# A nanobody against the serine-bearing helix of acyl carrier protein

One serine marks this site: it sits at the start of a helix in acyl carrier protein, at the position that carries the phosphopantetheine arm in this family. The binder is a nanobody, numbered straight along its chain rather than by an antibody scheme.

Target: MASQLDFKELQELSAEILGIDPEQVQMDKSFQRDLAADSLDLVELIAAIEDKYDVELPDEELEKMKTIADLWKFLEQKTAERLEA

Starting nanobody: DVQLVESGGGLVQAGGSLRVSCAASGRTSGVKTMGWFRQAPGKEREFVAAIVGAFDVTYYADSVKGRFTISRDSAKNTVYLQMNSLKPEDTAVYYCAASSSRLAVFRGPPEEYDYWGQGTQVTVSS

In silico complex, binder last:
Amino acid sequence: MASQLDFKELQELSAEILGIDPEQVQMDKSFQRDLAADSLDLVELIAAIEDKYDVELPDEELEKMKTIADLWKFLEQKTAERLEA
Amino acid sequence: DVQLVESGGGLVQAGGSLRVSCAASGRTSGVKTMGWFRQAPGKEREFVAAIVGAFDVTYYADSVKGRFTISRDSAKNTVYLQMNSLKPEDTAVYYCAASSSRLAVFRGPPEEYDYWGQGTQVTVSS
Repeated sequence: MASQLDFKELQELSAEILGIDPEQVQMDKSFQRDLAADSLDLVELIAAIEDKYDVELPDEELEKMKTIADLWKFLEQKTAERLEA
Repeated sequence: DVQLVESGGGLVQAGGSLRVSCAASGRTSGVKTMGWFRQAPGKEREFVAAIVGAFDVTYYADSVKGRFTISRDSAKNTVYLQMNSLKPEDTAVYYCAASSSRLAVFRGPPEEYDYWGQGTQVTVSS
């Protein structure tokens, strides 16, 4: 069943992996500066996102992503591409 | 497939340093984690260190932490292991390994690694 993106779901997943309050996960927050305490948590988060949304996040794209908004835009694009196929 | 070629092994006196390299070729776009394992005679292959490309996240076995450094040159698909303060206990064949899973960096067992090199001998004399 195709799922529509829900930002609350992303907030809850990210908060669980990063060990933070879901309300801290806002569009303007930086993964490294604002949210992640440990770089190993970032690896776990990326793996969880790829699994939940069934997407691939290439290293070169991840290096460009600074904020939650960057990630959200990527997910919107990939979901739109899948639905249009 | 992915081919891994190690180089840089050799004989070194205790307290010395050595750098081993691993060059990856072939279909490397799916490789997310590269690491080093080692195997001494009569022992099982053990994890040494690994690095994942995004954010250059590294992880080390306790026995080498502070003495060994793993690094990566993404432009050359090459991973390095700088080994300092070498001890006779470090004597082993060192194997390069690669995985399509970023989670292999978390001290993944050998089964988490899809590709392996032929190994390079490191011998530390007392």

All complexes here are predicted, and all outcomes are computed from those models rather than measured.

The target's Ser39 leads into a hydrophobic stretch of Leu40, Leu42, Val43 and Ile46, with Leu62 nearby and the acidic Glu44, Glu50, Glu56, Asp59 and Glu63 around it. The nanobody meets this surface with Lys32 from CDR1, Ala54, Phe55, Val57 and Tyr59 from CDR2, and Arg102, Leu103 and Phe106 from CDR3. Every swap is in the nanobody, and each variant is built on the running best, initially the starting design.

## Phe106Leu

Phe106Leu scores level with the starting design, which stays in place. In CDR3, Phe106 lies against the target's Leu40, Val43 and Glu44, and leucine keeps Leu40 and Glu44 while losing Val43. An aromatic ring seems dispensable here.

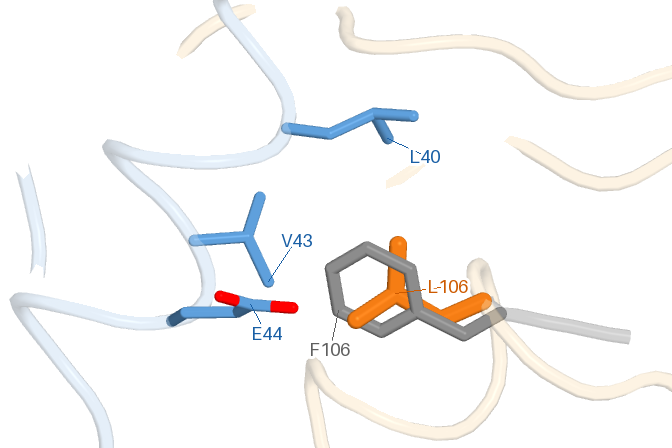
Phe106Leu beside the target's Leu40, Val43 and Glu44, with the old side chain gray, the new one orange and target residues blue. These views use one predicted model apiece and draw its polar contacts as dashes; only those that persist from model to model count as bonds in the text.

## Gly53Ala/Arg102Asn

Gly53Ala/Arg102Asn scores far below the running best, and the complex cannot be modelled with confidence. Arg102 normally forms salt bridges with the target's Glu50 and Asp59, hydrogen-bonds to the Leu57 backbone and rests on Ile46. Asparagine lacks both the charge and the reach for this. Gly53 only grazes Asp59 and Glu63, but its swap may contribute too.

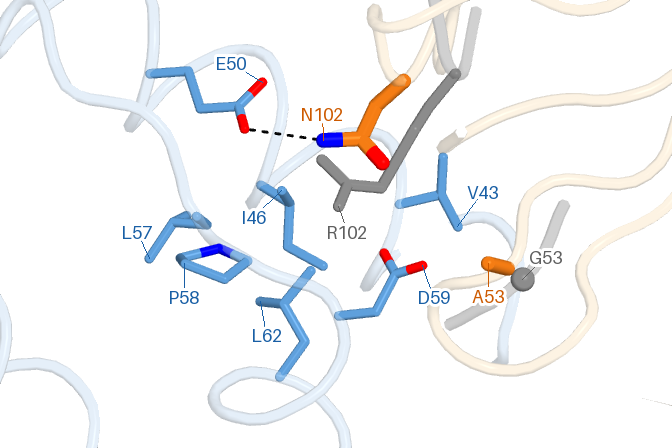
Gly53Ala/Arg102Asn near the target's Ile46, Glu50, Leu57 and Asp59.

## Val52Phe/Ala54Phe

With Val52Phe/Ala54Phe, the variant scores far below the running best and has no reliable pose. In CDR2, Val52 brushes the target's Val43, while Ala54 sits against Asp59 and Leu62. Two added rings may crowd the loop, though either could be responsible.

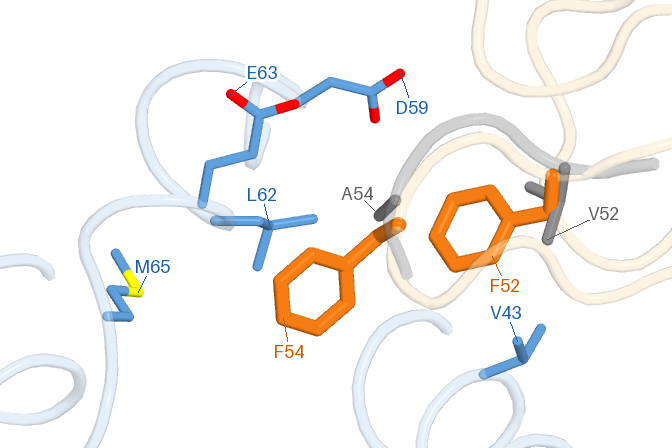
Val52Phe/Ala54Phe with the target's Val43, Asp59 and Leu62.

## Gly53Leu/Arg102Thr

Gly53Leu/Arg102Thr also scores far below the running best, with its placement uncertain. Threonine cannot replace the arginine's salt bridges to the target's Glu50 and Asp59, and leucine adds bulk where there was no side chain. The two effects cannot be separated here.

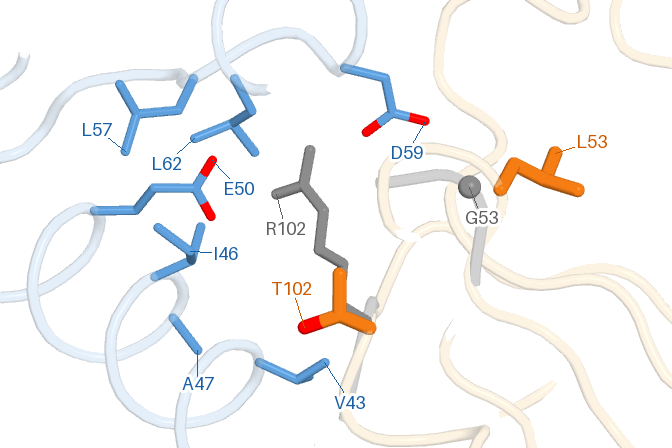
Gly53Leu/Arg102Thr laid onto the earlier design's pose, near the target's Glu50, Asp59 and Leu62.

## Ala54Val/Tyr59Asn

Ala54Val/Tyr59Asn scores about even with the running best and is not kept. Valine touches the target's Asp59 and Leu62 just as alanine does, while asparagine gives up the tyrosine's contact with Leu40. Unless the swaps offset each other, modest growth at 54 is tolerated and the Tyr59 contact matters little.

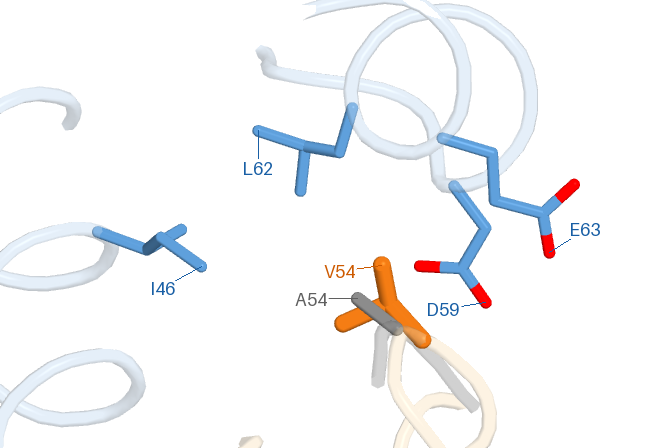
Ala54Val beside the target's Asp59, Leu62 and Glu63.

## Arg102Tyr/Pro110Val

The Arg102Tyr/Pro110Val variant scores far below the running best, yielding no trustworthy complex. Tyrosine is large but neutral, a poor substitute between the target's Glu50 and Asp59. Pro110 has no stable contact with the target, although replacing it could change the shape of CDR3.

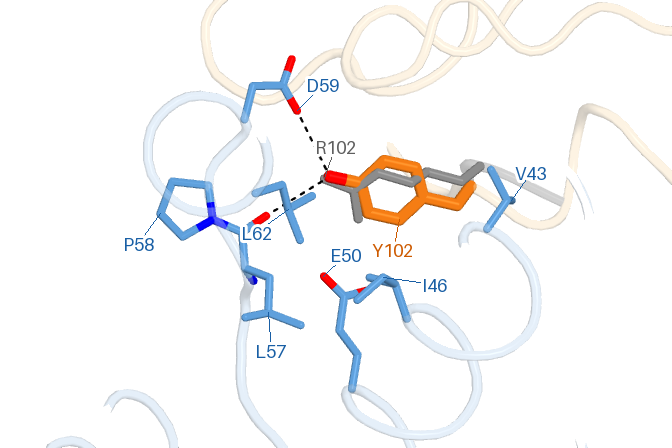
Arg102Tyr among the target's Ile46, Glu50, Leu57 and Asp59.

## Ala54Glu/Phe55Met/Tyr59Trp

Together, Ala54Glu/Phe55Met/Tyr59Trp scores far below the running best, and the binding mode is unresolved. Glutamate brings negative charge to a position beside the target's Asp59, so repulsion is plausible. The variant also removes the ring resting on Leu42 and enlarges the one on Leu40, leaving the cause open.

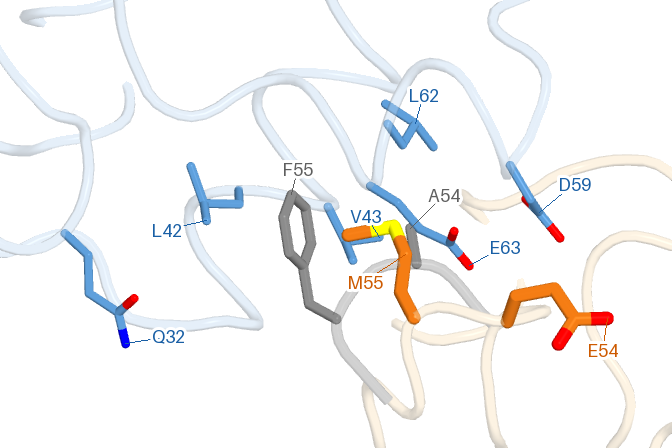
Ala54Glu/Phe55Met near the target's Leu42, Asp59, Leu62 and Glu63.

## Val52Ile/Phe55Trp

Val52Ile/Phe55Trp scores above the running best and replaces it. Phe55 packs only against the target's Leu42, whereas tryptophan spans Leu42, Ile46 and Leu62. It also hydrogen-bonds to the Leu62 backbone, and its own backbone bonds to Glu63. An indole suits such a spot, offering a broad hydrophobic face and an NH donor. Ile52 merely skims Val43, as valine does, so the contacts point to tryptophan, though the swaps are not separated.

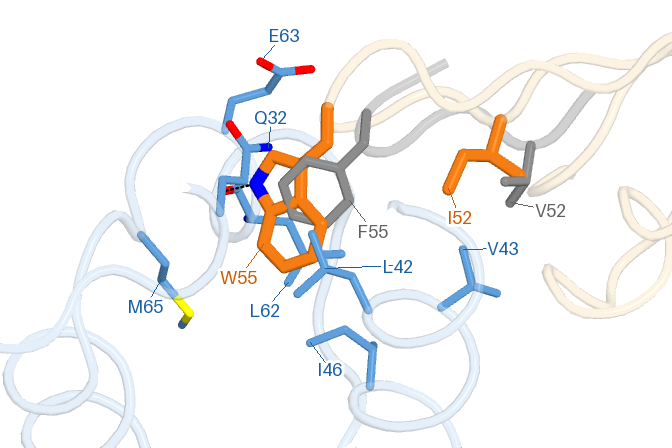
Val52Ile/Phe55Trp with the target's Leu42, Val43, Ile46 and Leu62.

## Arg102Tyr

On its own, Arg102Tyr scores far below the new running best, with no dependable pose. This isolates position 102. Even with Trp55 present, the modelled complex appears to need the arginine's links to the target's Glu50, Asp59 and Leu57 backbone, and aromatic bulk does not compensate.

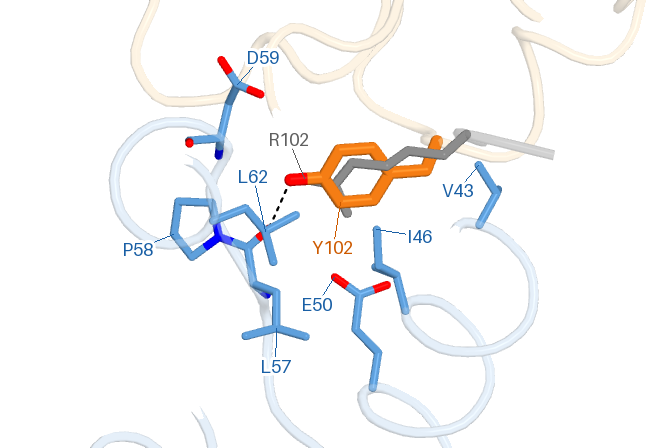
Arg102Tyr beside the target's Glu50, Leu57 and Asp59.

## Arg102Thr

Arg102Thr likewise scores far below the running best and leaves the docking uncertain. A small polar residue does no better than a large aromatic one. The likely requirement is a positive group on a long side chain, able to reach both Glu50 and Asp59 on the target.

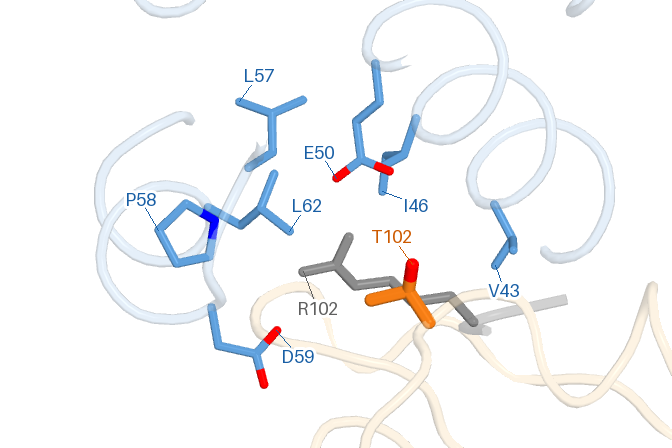
Arg102Thr beside the target's Glu50, Leu57 and Asp59.

## Lys32Asn

Lys32Asn scores below the running best. The lysine's salt bridge to the target's Glu56 gives way to a glancing contact with Asp59, and the Trp55 backbone loses its bond to Glu63. Positive charge in CDR1 seems useful along this acidic edge.

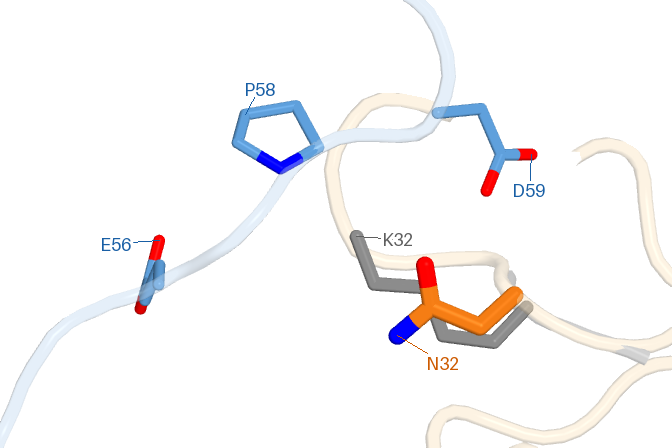
Lys32Asn near the target's Glu56, Pro58 and Asp59.

## Lys32Arg/Ala54Gly/Pro109Arg

Lys32Arg/Ala54Gly/Pro109Arg scores above the running best, and all three swaps carry forward. The new residues themselves explain little. Arg32 trades the Glu56 salt bridge for light contacts along the target's Glu56 to Asp59, Gly54 only brushes Asp59, Leu62 and Glu63, and position 109 remains without a lasting contact.

The gains appear nearby. Trp55 adds the target's Phe31 and a hydrogen bond to the Met65 backbone, though it loses the Glu63 bond, and Arg102 settles onto Ile46 again. Glycine may let CDR2 seat differently, but no single swap can take the credit.

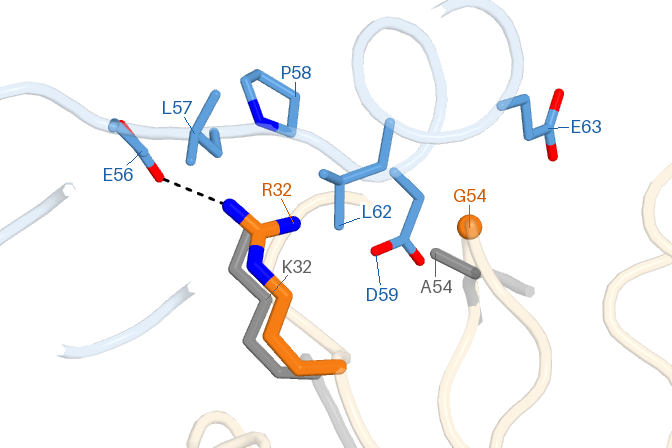
Lys32Arg/Ala54Gly along the target's Glu56, Asp59, Leu62 and Glu63.

## Val105Ser

The single swap Val105Ser scores below the running best. In this design, Val105 of CDR3 packs against the target's Val43, and serine makes no consistent contact. A small hydroxyl side chain probably leaves that hydrophobic surface less well covered.

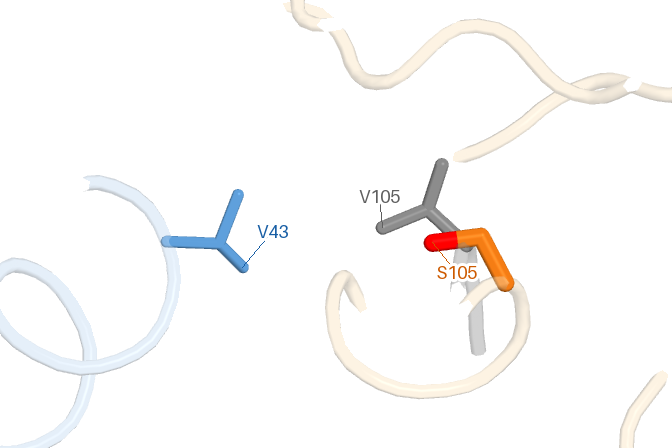
Val105Ser opposite the target's Val43.

## Ile52Val/Trp55Leu

Ile52Val/Trp55Leu scores below the running best. Leucine retains the target's Leu42 and Leu62 and adds Val43, but loses Phe31, Ile46 and the hydrogen bonds to the Leu62 and Met65 backbones. Position 52 loses its faint contacts, and Val105 leaves Val43. A new salt bridge from Arg32 to Glu50 does not make up the difference. Losing the indole is the likeliest cause, although it is not isolated.

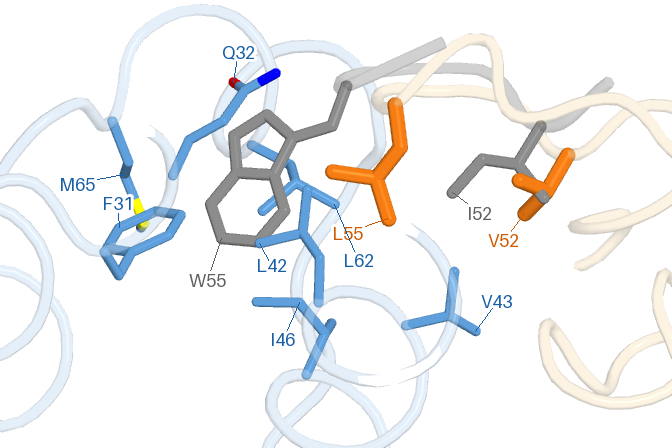
Ile52Val/Trp55Leu with the target's Phe31, Leu42, Ile46, Leu62 and Met65.

## Arg32Lys/Gly53Asp/Phe106Tyr

For Arg32Lys/Gly53Asp/Phe106Tyr, the model scores far below the running best and offers no credible pose. Lysine preserves the charge at 32, but aspartate puts an acid near the target's Asp59, and tyrosine adds a hydroxyl to a ring lying on Ser39, Leu40 and Val43. Repulsion or crowding at 53 is a reasonable suspect, but unproven.

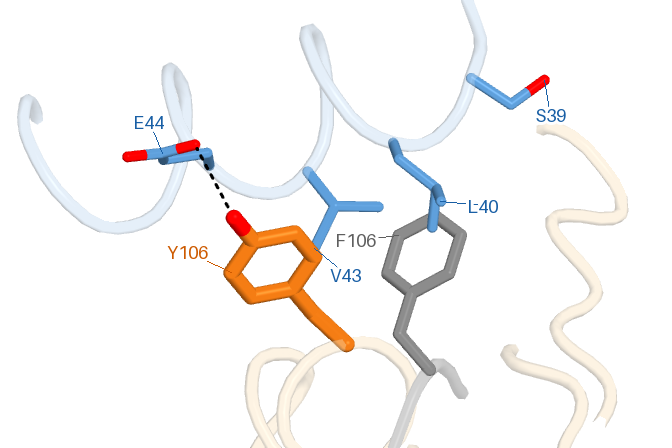
Phe106Tyr beside the target's Ser39, Leu40, Val43 and Glu44.

## Arg32Lys/Trp55Leu/Phe106Met

Arg32Lys/Trp55Leu/Phe106Met scores far below the running best. Lys32 forms a salt bridge with the target's Glu56, but Leu55 holds only Leu42 and Leu62, without the tryptophan's hydrogen bonds. Met106 touches Leu40 and Glu44 instead of Ser39, Leu40 and Val43, and Arg102 exchanges Ile46 for Leu62. The losses at 55 again stand out, though they may not explain the whole drop.

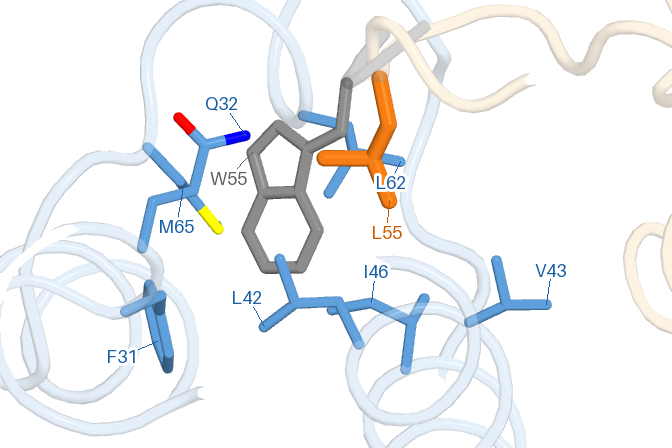
Trp55Leu among the target's Phe31, Leu42, Ile46, Leu62 and Met65.

## Phe106Met

Taken alone, Phe106Met scores above the running best and takes its place. Methionine lets go of the target's Ser39 but covers Leu40, Val43 and Glu44, while the nanobody's Val57 gains Leu40. Its flexible, unbranched chain may follow the helix better than a ring, and it keeps the Val43 contact that leucine lost in the starting design. The preceding drop therefore seems to come from the other two swaps or from the combination.

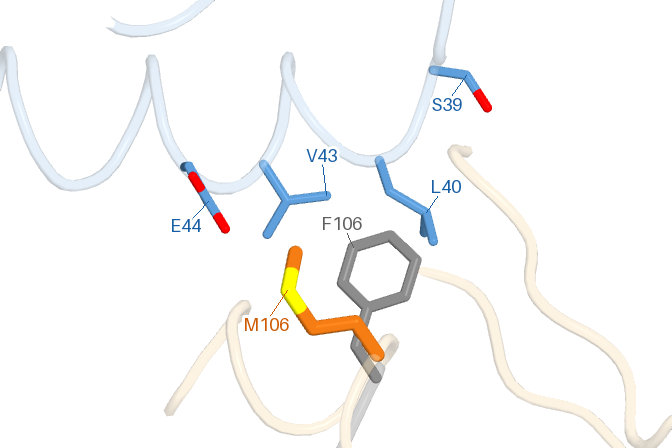
Phe106Met against the target's Ser39, Leu40, Val43 and Glu44.

## Gly54Ile/Val57Thr/Arg102Met

Gly54Ile/Val57Thr/Arg102Met scores far below the running best. Met102 packs on the target's Val43 and Ile46 but loses both salt bridges and the Leu57 hydrogen bond, even as Arg32 takes over Asp59 and Leu57. Thr57 hydrogen-bonds to Ser39 but releases Leu42 and Val43. Ile54 presses on Asp59, Leu62 and Glu63, while Trp55 gains Val43 and loses Phe31 and both hydrogen bonds. Removing Arg102 could suffice to explain the result, and disturbing CDR2 may add to it.

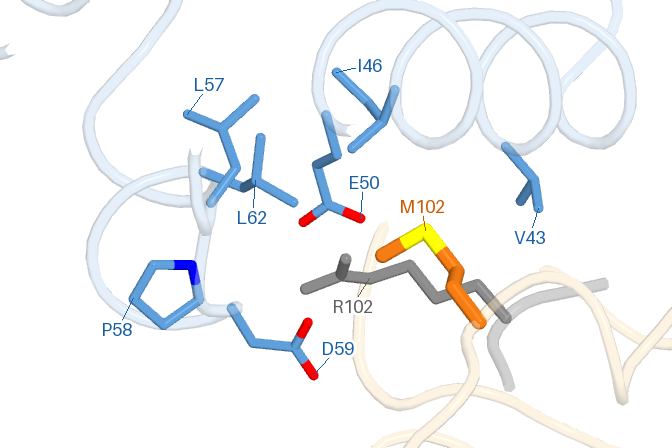
Arg102Met near the target's Val43, Ile46, Glu50 and Asp59.

## Arg32Gly/Tyr59Phe

The Arg32Gly/Tyr59Phe pair scores far below the running best. Arg32 bridges to the target's Glu56 in the current design, and glycine has nothing to offer there. Phe59 extends from Leu40 to Ser39 and Val43, but Val57 loses Leu40 and Val43, so that packing is largely redistributed. The lost charge fits the Lys32Asn result, although Tyr59Phe may share responsibility.

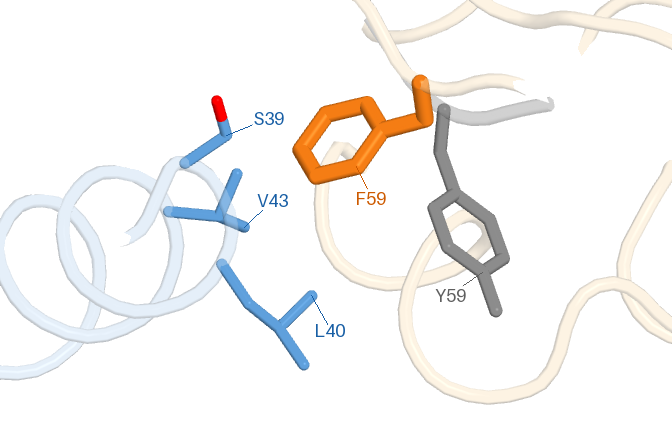
Tyr59Phe over the target's Ser39, Leu40 and Val43.

## The resulting design

The best design overall carries Lys32Arg/Val52Ile/Ala54Gly/Phe55Trp/Phe106Met/Pro109Arg. It scores far above the starting nanobody, with a confidently predicted interface.

Final nanobody: DVQLVESGGGLVQAGGSLRVSCAASGRTSGVRTMGWFRQAPGKEREFVAAIIGGWDVTYYADSVKGRFTISRDSAKNTVYLQMNSLKPEDTAVYYCAASSSRLAVMRGRPEEYDYWGQGTQVTVSS

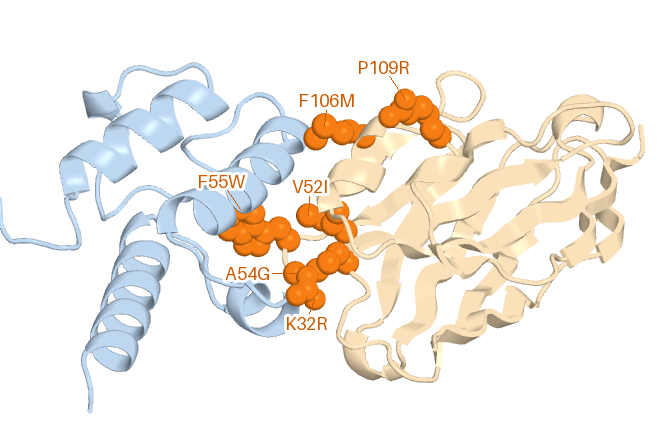
The whole final complex, with the target pale blue, the nanobody pale orange and side chains that differ from the start as orange spheres.

## What this target wants

The predictions favor hydrophobic cover over the target's helix and positive charge along its acidic border. The nanobody's Arg102 is the clearest requirement, joining Glu50, Asp59 and the Leu57 backbone while resting on Ile46. Position 32 favors arginine or lysine near Glu56, and the framework's Arg72 pairs with Glu63 in the final model, though it is never varied.

Position 55 favors tryptophan, which packs against the target's Phe31, Leu42, Ile46 and Leu62 and hydrogen-bonds to the Leu62 and Met65 backbones. Methionine is preferred at 106, over Leu40, Val43 and Glu44, and valine over serine at 105, against Val43. Val57, Tyr59 and Leu103 complete the cover of the helix.

The models argue against neutral residues at 102 or 32 and against shrinking Trp55. Glycine at 53 and a small residue at 54 are the safer choices, since bulky or acidic replacements there appear only in variants that score far lower, albeit always alongside other swaps.